User: The target is a STAS domain-containing protein from Mycobacteriaceae: MSQNRPDEGDGDDVETSDPPEGWYVEHYSVGHLVVVAVNGEVDALTAPRLTTAIREARAAAPEAGLIVDLPRVEFLASAGVTALLATRNQVPPSTPFGVVAGGSARRSMSVLGLDSVIALYRTVDEALTDTADG
The starting antibody Fv, numbered sequentially along each chain: VH: EVQLVESGGGLVQPGGSLRLSCAASGFDVEEYFIHWVRQAPGKGLEWVARILGLFGLIRYADSVKGRFTISADTSKNTAYLQMNSLRAEDTAVYYCSRSRWEKFRGFDVWGQGTLVTVSS VL: DIQMTQSPSSLSASVGDRVTITCRASQDIDDEVAWYQQKPGKAPKLLIYSASTLQSGVPSRFSGSRSGTDFTLTISSLQPEDFATYYCQQEYGAYFTFGQGTKVEIK

Here is the predicted structure of the unmutated complex.
């Protein structure tokens, strides 16, 4: 007789850690930009999915500027900061890269100092206008 | 116990250089904002610079930009302020302090300060 | 650039008095204000953060409040050890701006 505290991977179907219900990421083009939009928070669970979506969006539109749209993020967790900084390092300096977020999230990112390396916008339209000539 | 200890202050001539150290104990220096705050004799507090080592995020006050460099060494659990092109108005007690980065709750730990005097 | 205008620059009070120090921010900064006490020859000590939250180990005679862009530090019953200079600080913007300080002298 054996007793185990079985983990959830005992060999049937693979148990996966799904993102929170209603969480998703998508990408689409708007003018000269590709927008990666997240519905939900960016944390250790969801940041890998954001990173994958960014890679896919850039592959689909390699000459486009990149916008990460975070409409539901109030505070950017450590995993989110890491994902954005890794993206900054991968995007050439000549390619526009910015984040669209609500006022609370933009302020948090500005105090953190992210605005010195990543542009912050209130709306996608603002980003379109700011990057149109560059 | 959580502590910060400054060192490296002294007398230096205008145009000279000095390196201040801020040794941390009881916490990992890279996981907090580490700030330098100075206070000229008889004057108020002036924020100078800060670093978040975890992400390499740095900011300077306009009064020191281009002359001062903040850094951190995780292997020594120490932050540094390299001060170049020093001027008489840089004469002050220099404090290091820390704050939380995920939610700012003031500068909760301060060192004792180290005096920098810039005089001919 | 966010400026913090502190008043008064100094005051004299007796032990037991209620003391009020005001700090005005040059723009809306939410409740992102901290208050510090500094005694001569010593480093500043955090008293209050987030405008009204008392730091651990700080006596309950200290309190903070906010009305719009006006922030107030109150000492409900001044003690001899409260003789010090007090600073407000904003934590909202990119530069952690301090007020110019208020020196509290005991009569």
């Amino acid at each position: 007789m054996s007793q185990n505290r079985p983990d959830e991977g005992d060999g049937d179907d693979v148990e996966t850690s799904d993102p929170p219900e209603g969480w998703y990421v998508e990408h689409y083009s708007v003018g000269h930009l590709v927008v990666v939009a997240v519905n939900g928070e960016v944390d250790a669970l969801t940041a890998p999915r954001l990173t994958t979506a960014i890679r896919e969006a850039r592959a689909a539109a390699p000459e486009a500027g990149l916008i990460v749209d975070l409409p539901r993020v109030e505070f950017l967790a450590s995993a989110g900061v890491t994902a954005l900084l890794a993206t900054r390092n991968q995007v050439p300096p000549s390619t526009p890269f910015g984040v669209v977020a609500g006022g609370s999230a933009r302020r948090s990112m500005s105090v953190l100092g992210l605005d010195s390396v990543i542009a912050l916008y209130r709306t996608v339209d603002e980003a379109l206008t700011d990057t149109a000539d560059g | 116990e959580v502590q910060l200890v400054e060192s490296g202050g002294g007398l230096v001539q205008p145009g000279g250089s000095l390196r201040l150290s801020c040794a941390a104990s009881g916490f990992d220096v890279e996981e907090y904002f580490i700030h330098w705050v100075r206070q000229a004799p008889g004057k108020g507090l002036e924020w100078v610079a800060r670093i978040l080592g975890l992400f390499g995020l740095i900011r300077y006050a306009d009064s020191v930009k281009g002359r001062f460099t903040i850094s951190a060494d995780t292997s020594k659990n120490t932050a540094y302020l390299q001060m170049n092109s020093l001027r008489a108005e840089d004469t002050a007690v220099y404090y290091c302090s820390r704050s939380r980065w995920e939610k700012f709750r003031g500068f909760d730990v301060w060192g004792q300060g180290t005096l920098v005097t810039v005089s001919s | 650039d966010i400026q913090m205008t502190q008043s008064p620059s100094s005051l004299s009070a007796s032990v037991g008095d209620r003391v009020t120090i005001t700090c005005r921010a040059s723009q809306d900064i939410d409740d992102e204000v901290a208050w510090y006490q500094q005694k001569p020859g010593k480093a500043p000590k955090l008293l209050i953060y987030s405008a009204s939250t008392l730091q651990s180990g700080v006596p309950s005679r200290f309190s903070g409040s906010r009305s719009g862009t006006d922030f107030t530090l109150t000492i409900s019953s001044l003690q001899p050890e409260d003789f010090a200079t007090y600073y407000c600080q904003q934590e909202y913007g990119a530069y952690f701006t301090f007020g110019q300080g208020t020196k509290v002298e005991i009569k």

Model: All structures and binding outcomes here are computed predictions, and none comes from an assay.

User: Is binding preserved, improved or reduced by heavy-chain Glu102Gln + light-chain Asp30Glu + Glu91Asp + Gly93Ser?

Model: Improved, in the prediction. Heavy-chain Glu102 only grazes target Ser78, whereas Gln102 packs against target Phe75 and hydrogen-bonds to the Leu76 backbone. Light-chain Asp30 has no stable contact, but the longer Glu30 forms salt bridges with target Arg106 and Arg122. Light-chain Asp91 and Ser93 touch only lightly, and heavy-chain Arg59 trades a salt bridge with target Asp115 for hydrogen bonds to Gly113 and Ser116. No single mutation can take the credit. This mutant becomes the reference, the design to beat.

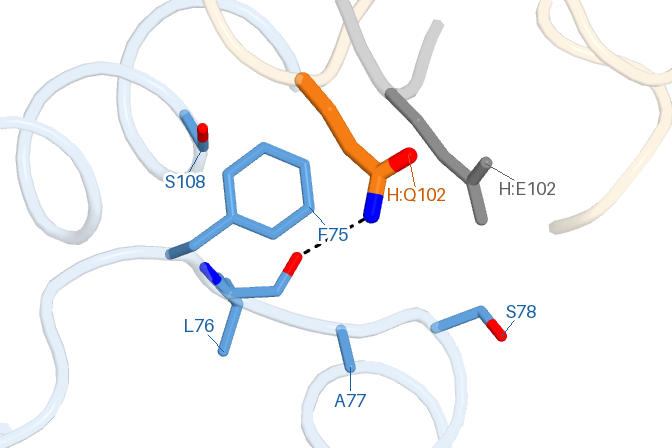
Heavy-chain Glu102Gln near target Phe75, Leu76 and Ser78, with the old side chain gray, the new one orange and target residues blue. Throughout, dashed lines are the polar contacts of just the one model drawn; the discussion ignores those that don't recur across predictions.

User: Can heavy-chain Phe33Leu out-bind the reference?

Model: Yes, it is predicted to. Phe33, in CDR-H1, packs against target Val111 and Leu112, which Leu33 merely brushes. However, heavy-chain Arg50 and Leu52 now pack on target Leu112, and heavy-chain Leu57 on target Leu114. Removing the ring may let these neighbors settle onto the hydrophobic patch. This is the new reference.

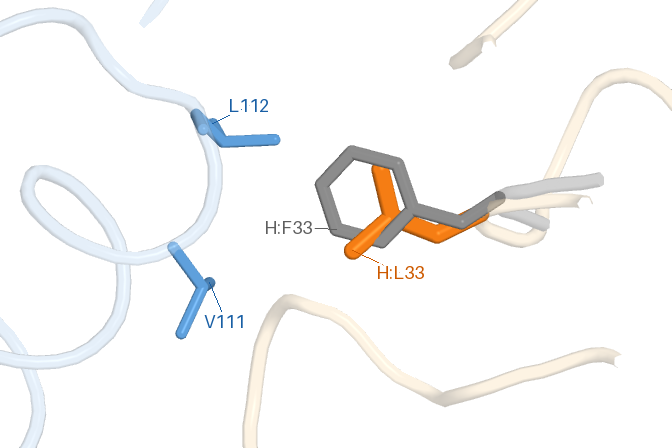
Heavy-chain Phe33Leu beside target Val111 and Leu112.

User: Is binding lower or higher after heavy-chain Lys103Val?

Model: Neither; predicted binding is essentially the same. Both side chains rest against target Phe75, so this CDR-H3 position seems not to need a positive charge. The reference keeps Lys103.

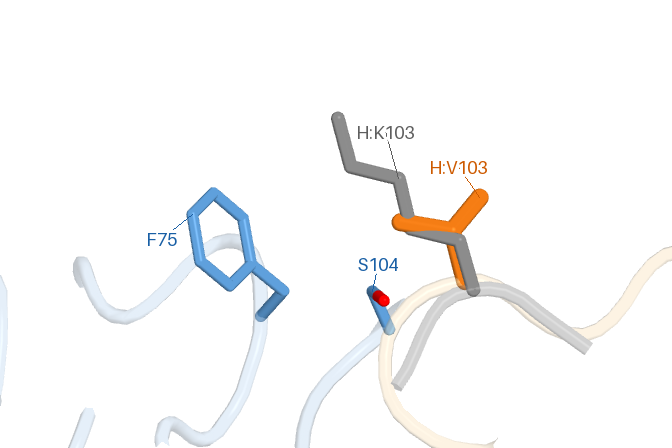
Heavy-chain Lys103Val with target Phe75 and Ser104.

User: True or false: heavy-chain Gln102Thr + light-chain Asp91Trp + Tyr92Gln strengthens binding.

Model: False; predicted binding gets weaker. Heavy-chain Thr102 still meets target Phe75 but lacks the backbone hydrogen bond to target Ser108. In the reference, light-chain Asp91 holds target Arg107 by a salt bridge and a backbone hydrogen bond; Trp91 packs on target Val111 instead. Light-chain Gln92 loses the tyrosine's faint contacts. Light-chain Glu30 and Asp31 pick up target Arg107, apparently without making up for the losses. The reference stands.

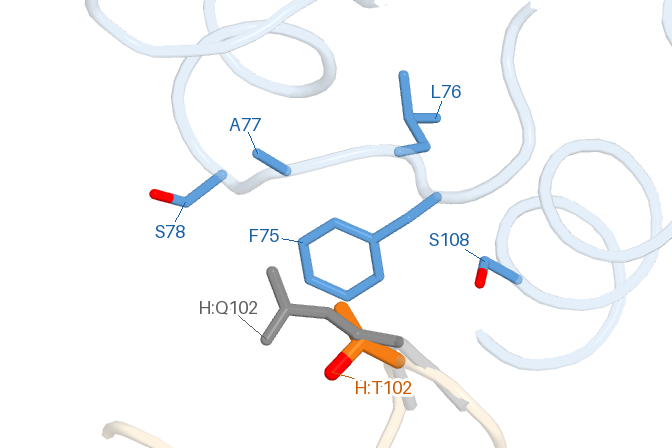
Heavy-chain Gln102Thr near target Phe75, Leu76 and Ser108.

User: Is binding diminished by heavy-chain Leu54His + Gln102Phe + light-chain Glu32Asp?

Model: Yes, the model has it diminished. Heavy-chain His54 grazes target Ser78 as leucine does. Heavy-chain Phe102 spreads over target Phe75, Leu76 and Ala77 but loses the backbone bond to Ser108. Light-chain Asp32 keeps the salt bridge to target Arg107 and adds Arg106. With these gains, the contacts do not readily explain the decline. The mutant is dropped.

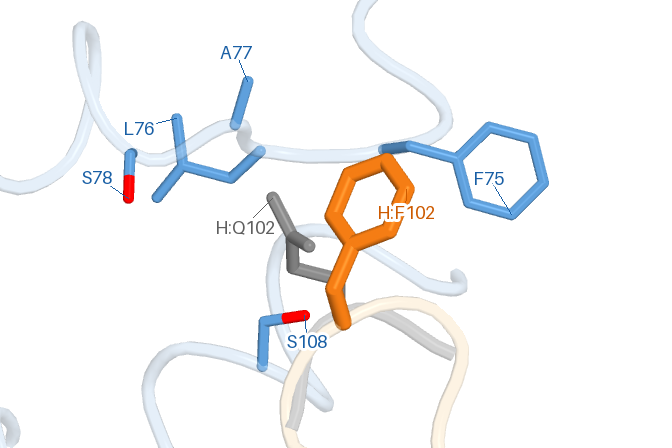
Heavy-chain Gln102Phe beside target Phe75, Leu76 and Ala77.

User: True or false: heavy-chain Arg59Ser + Trp101Leu + Lys103His + light-chain Asp91Gln changes binding very little.

Model: False; predicted binding deteriorates sharply. The mutant cannot be placed reliably, so only the old contacts can be described. Heavy-chain Trp101 lies against target Ser78, Val81, Ser108 and Leu112, a span leucine probably cannot cover. Heavy-chain Arg59 hydrogen-bonds to target Gly113 and Ser116, heavy-chain Lys103 rests on target Phe75, and light-chain Asp91 pairs with target Arg107. Which replacement costs most is unresolved, and none is kept.

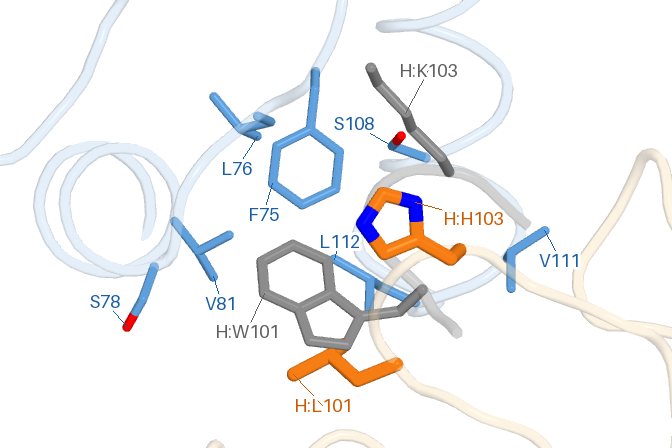
Heavy-chain Trp101Leu + Lys103His with target Phe75, Ser78, Val81, Ser108 and Leu112.

User: Is binding preserved, improved or reduced by heavy-chain Leu33Ile + Arg50Lys + light-chain Glu32Phe + Ala94Thr?

Model: Reduced, as modelled. Heavy-chain Arg50 hydrogen-bonds to the backbone of target Val111 and Leu112 and packs on Leu112. Lys50 keeps only the Val111 bond, perhaps because its amine cannot span what arginine's broad guanidinium group can. Light-chain Phe32 packs on target Arg107 without a salt bridge, light-chain Thr94 settles against target Gly113, and heavy-chain Ile33 touches as lightly as leucine. Position 50 is a plausible but unproven cause. The reference stays.

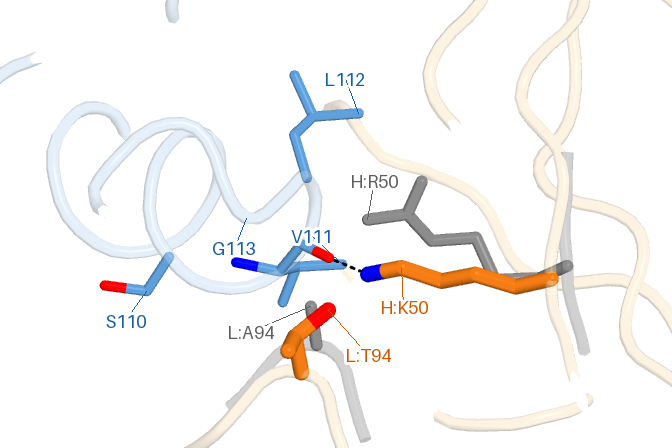
Heavy-chain Arg50Lys + light-chain Ala94Thr near target Val111, Leu112 and Gly113.

User: Can heavy-chain Arg50Ile + Leu57Val + light-chain Asp91Gln + Ser93Thr out-bind the reference?

Model: No, it is predicted to bind less well. Heavy-chain Ile50 has no polar side chain to bond with the target backbone, and the shorter heavy-chain Val57 keeps target Leu112 but misses Leu114. Light-chain Gln91 hydrogen-bonds to target Arg107 without a charge pair, while light-chain Thr93 loses a faint touch on target Ser110. Any of these losses could contribute, and the mutant is set aside.

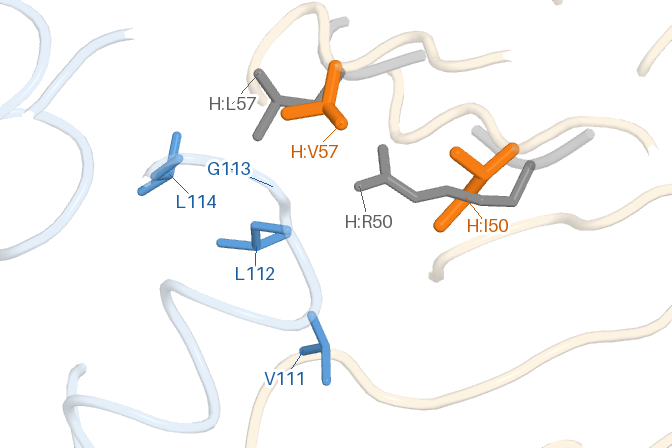
Heavy-chain Arg50Ile + Leu57Val beside target Val111, Leu112 and Leu114.

User: Is binding lower or higher after light-chain Glu32Met?

Model: Neither; the prediction hardly moves. Met32, in CDR-L1, still packs on target Arg107 but forms no salt bridge, and light-chain Phe96 stops packing on target Val111. This charge seems dispensable, possibly because light-chain Asp91 also pairs with that arginine. The reference keeps Glu32.

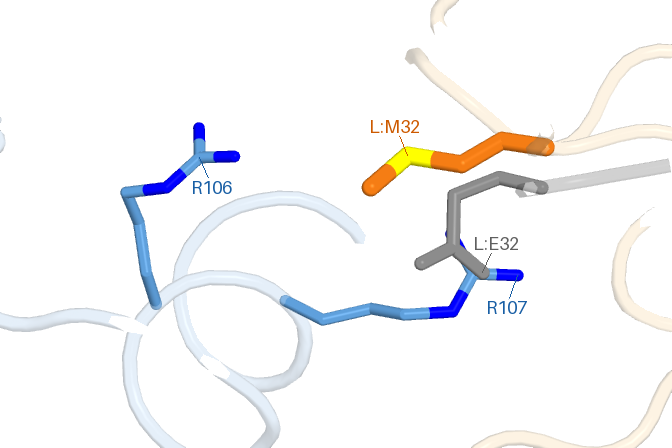
Light-chain Glu32Met near target Arg106 and Arg107.

User: True or false: heavy-chain Ser99Phe strengthens binding.

Model: True, predicted binding improves. Ser99, in CDR-H3, makes no lasting contact, whereas Phe99 packs on target Val111. Covering that nonpolar side chain with an aromatic ring probably helps. Other contacts shift too: heavy-chain Leu33 now packs on target Leu112 in place of heavy-chain Leu57, and heavy-chain Gln102 and Arg105 gain hydrogen bonds to target Ser78 and Ser104, respectively. This becomes the reference.

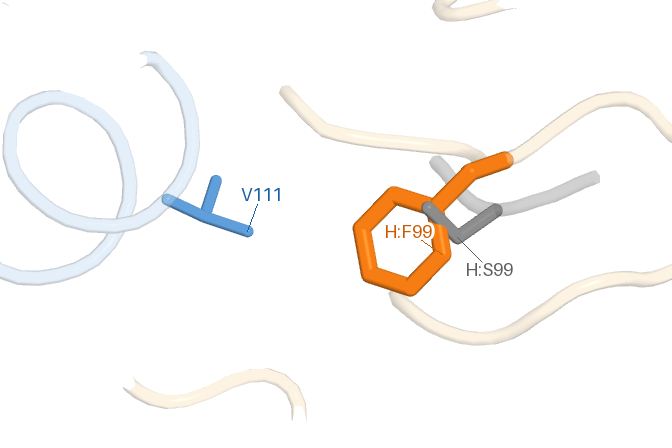
Heavy-chain Ser99Phe beside target Val111.

User: Is binding diminished by heavy-chain Phe104Leu?

Model: No, it is predicted to be undiminished, and no stronger either. Neither side chain contacts the target consistently in this setting, so there is probably little to lose. Phe104 stays.

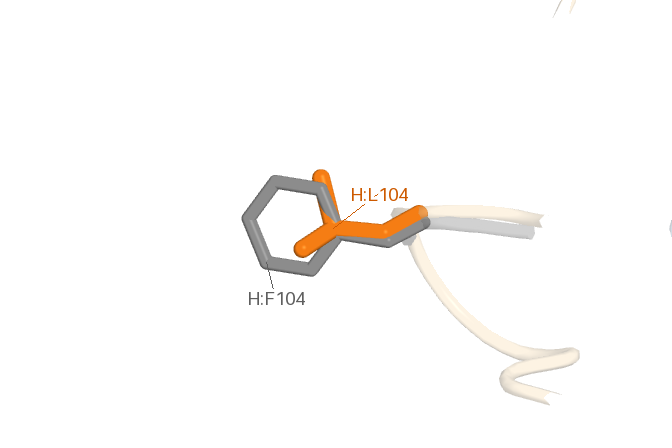
Heavy-chain Phe104Leu, with no target residue close enough to be drawn.

User: True or false: heavy-chain Lys103Ser changes binding very little.

Model: True, by the prediction. Ser103 lets go of target Phe75, and heavy-chain Gln102 loses its hydrogen bonds, while heavy-chain Leu57, Trp101 and Phe104 gain packing. Together with the valine result, this suggests a tolerant position. The reference is unchanged.

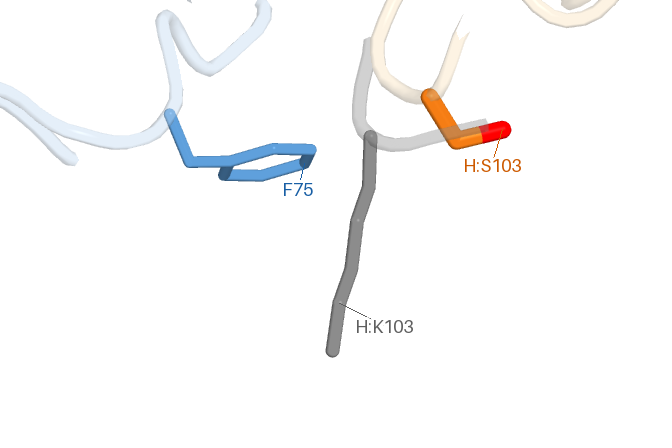
Heavy-chain Lys103Ser near target Phe75.

User: Is binding preserved, improved or reduced by heavy-chain Leu33Thr + Phe55Ile + Gln102Leu + light-chain Phe96Ile?

Model: Greatly reduced, in the prediction, and no trustworthy bound arrangement emerges. In the reference, heavy-chain Phe55 covers target Ser78, Val81, Thr82 and Leu85, heavy-chain Leu33 packs on target Leu112, and light-chain Phe96 on target Val111. Heavy-chain Gln102 hydrogen-bonds to target Ser78 and Ser108. Shrinking several hydrophobic side chains together may undo the fit, though the blame cannot be apportioned. The mutant is discarded.

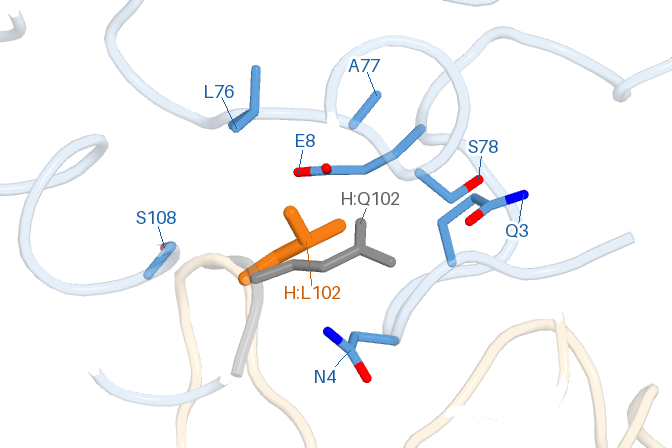
Heavy-chain Gln102Leu with target Leu76, Ala77, Ser78 and Ser108.

User: Can heavy-chain Leu54Asp out-bind the reference?

Model: No, the model gives a tie. Leu54, in CDR-H2, only skims target Ser78, and Asp54 makes no stable contact. Heavy-chain Glu31 takes over the hydrogen bond to that serine from heavy-chain Gln102. The leucine seems to contribute little, but the reference retains it.

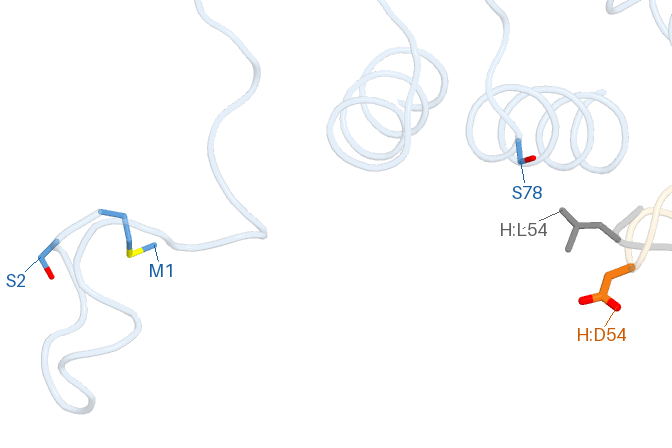
Heavy-chain Leu54Asp with target Met1, Ser2 and Ser78.

User: Is binding lower or higher after light-chain Glu30Asp?

Model: Neither; it is expected to stay about the same. Restoring aspartate removes the salt bridges to target Arg106 and Arg122, leaving a glancing contact with Arg107. Those bridges apparently add little here, perhaps because water competes for the charges. Glu30 stays.

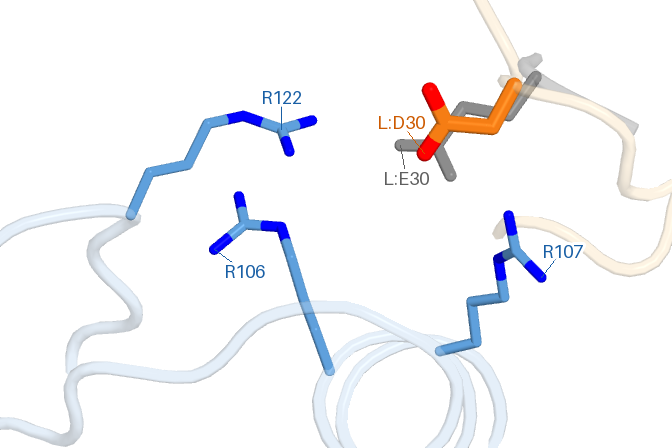
Light-chain Glu30Asp near target Arg106, Arg107 and Arg122.

User: True or false: heavy-chain Gln102Glu strengthens binding.

Model: False; predicted binding is essentially unchanged. Glu102 trades the hydrogen bond to target Ser78 for packing on Ala77 and keeps the backbone bond to Ser108. So neither this reversion nor the previous one, taken alone, erases the first mutant's gain in this background. Gln102 stays.

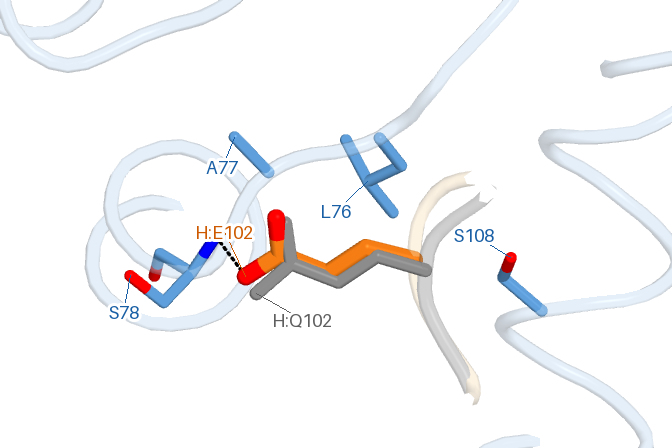
Heavy-chain Gln102Glu beside target Ala77, Ser78 and Ser108.

User: Is binding diminished by heavy-chain Leu54Glu + Arg105Thr + light-chain Glu32Ala?

Model: No; it is predicted to be enhanced. Heavy-chain Glu54 hydrogen-bonds to target Ser78, which the shorter aspartate does not reach. Heavy-chain Thr105 gives up arginine's bonds to target Ser104 and Ser108, light-chain Ala32 gives up the salt bridge and packing with target Arg107, and heavy-chain Gln102 loses its hydrogen bonds. Meanwhile, heavy-chain Leu57, Trp101 and Phe104 gain packing on target Leu112, Ser108 and Ser104, respectively. Similar packing appears with Lys103Ser without benefit, so the contacts explain this only partly. The whole set is carried forward.

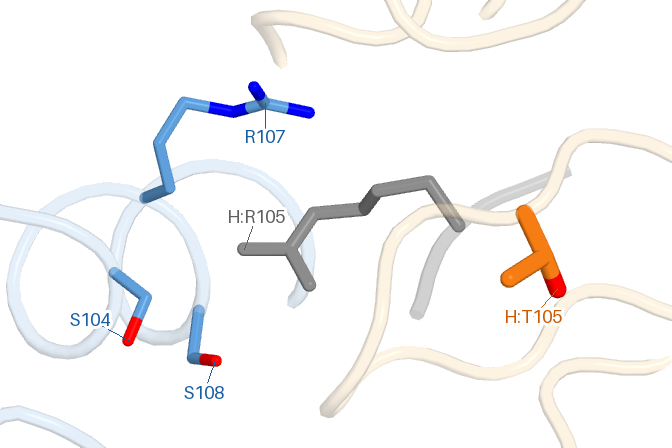
Heavy-chain Arg105Thr near target Ser104, Arg107 and Ser108.

User: Which design is best overall, and what does this target want from a binder?

Model: That latest mutant is best, with a confidently modelled interface and far stronger predicted binding than the start. It carries heavy-chain Phe33Leu + Leu54Glu + Ser99Phe + Glu102Gln + Arg105Thr and light-chain Asp30Glu + Glu32Ala + Glu91Asp + Gly93Ser.

Its sequence is: VH: EVQLVESGGGLVQPGGSLRLSCAASGFDVEEYLIHWVRQAPGKGLEWVARILGEFGLIRYADSVKGRFTISADTSKNTAYLQMNSLRAEDTAVYYCSRFRWQKFTGFDVWGQGTLVTVSS VL: DIQMTQSPSSLSASVGDRVTITCRASQDIEDAVAWYQQKPGKAPKLLIYSASTLQSGVPSRFSGSRSGTDFTLTISSLQPEDFATYYCQQDYSAYFTFGQGTKVEIK

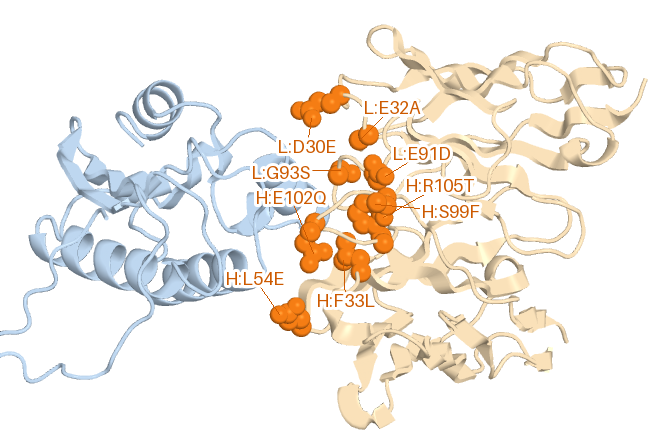
The final complex, with the target pale blue, the binder pale orange and side chains that differ from the start as orange spheres.

The predictions favor hydrophobic cover for the target's helices. Aromatic heavy-chain Phe55 and Trp101 lie over target Ser78 and Val81, heavy-chain Phe99 and light-chain Phe96 meet target Val111, and heavy-chain leucines 33, 52 and 57 surround target Leu112. Leu33 and Phe99 have the clearest support, since each helps on its own.

Around this core, the favored design uses heavy-chain Arg50 and Arg59 to hydrogen-bond to the target backbone from Val111 to Gly113, heavy-chain Glu54 to reach target Ser78, and acidic light-chain Asp91 to pair with target Arg107. The salt bridges from light-chain positions 30 and 32 each appear optional, and heavy-chain position 103 tolerates valine or serine.

The predictions argue against shrinking heavy-chain Phe55, Trp101 or light-chain Phe96, replacing heavy-chain Arg50 or Arg59, or removing the charge at light-chain position 91, although each of these warnings rests on mutants with several changes at once.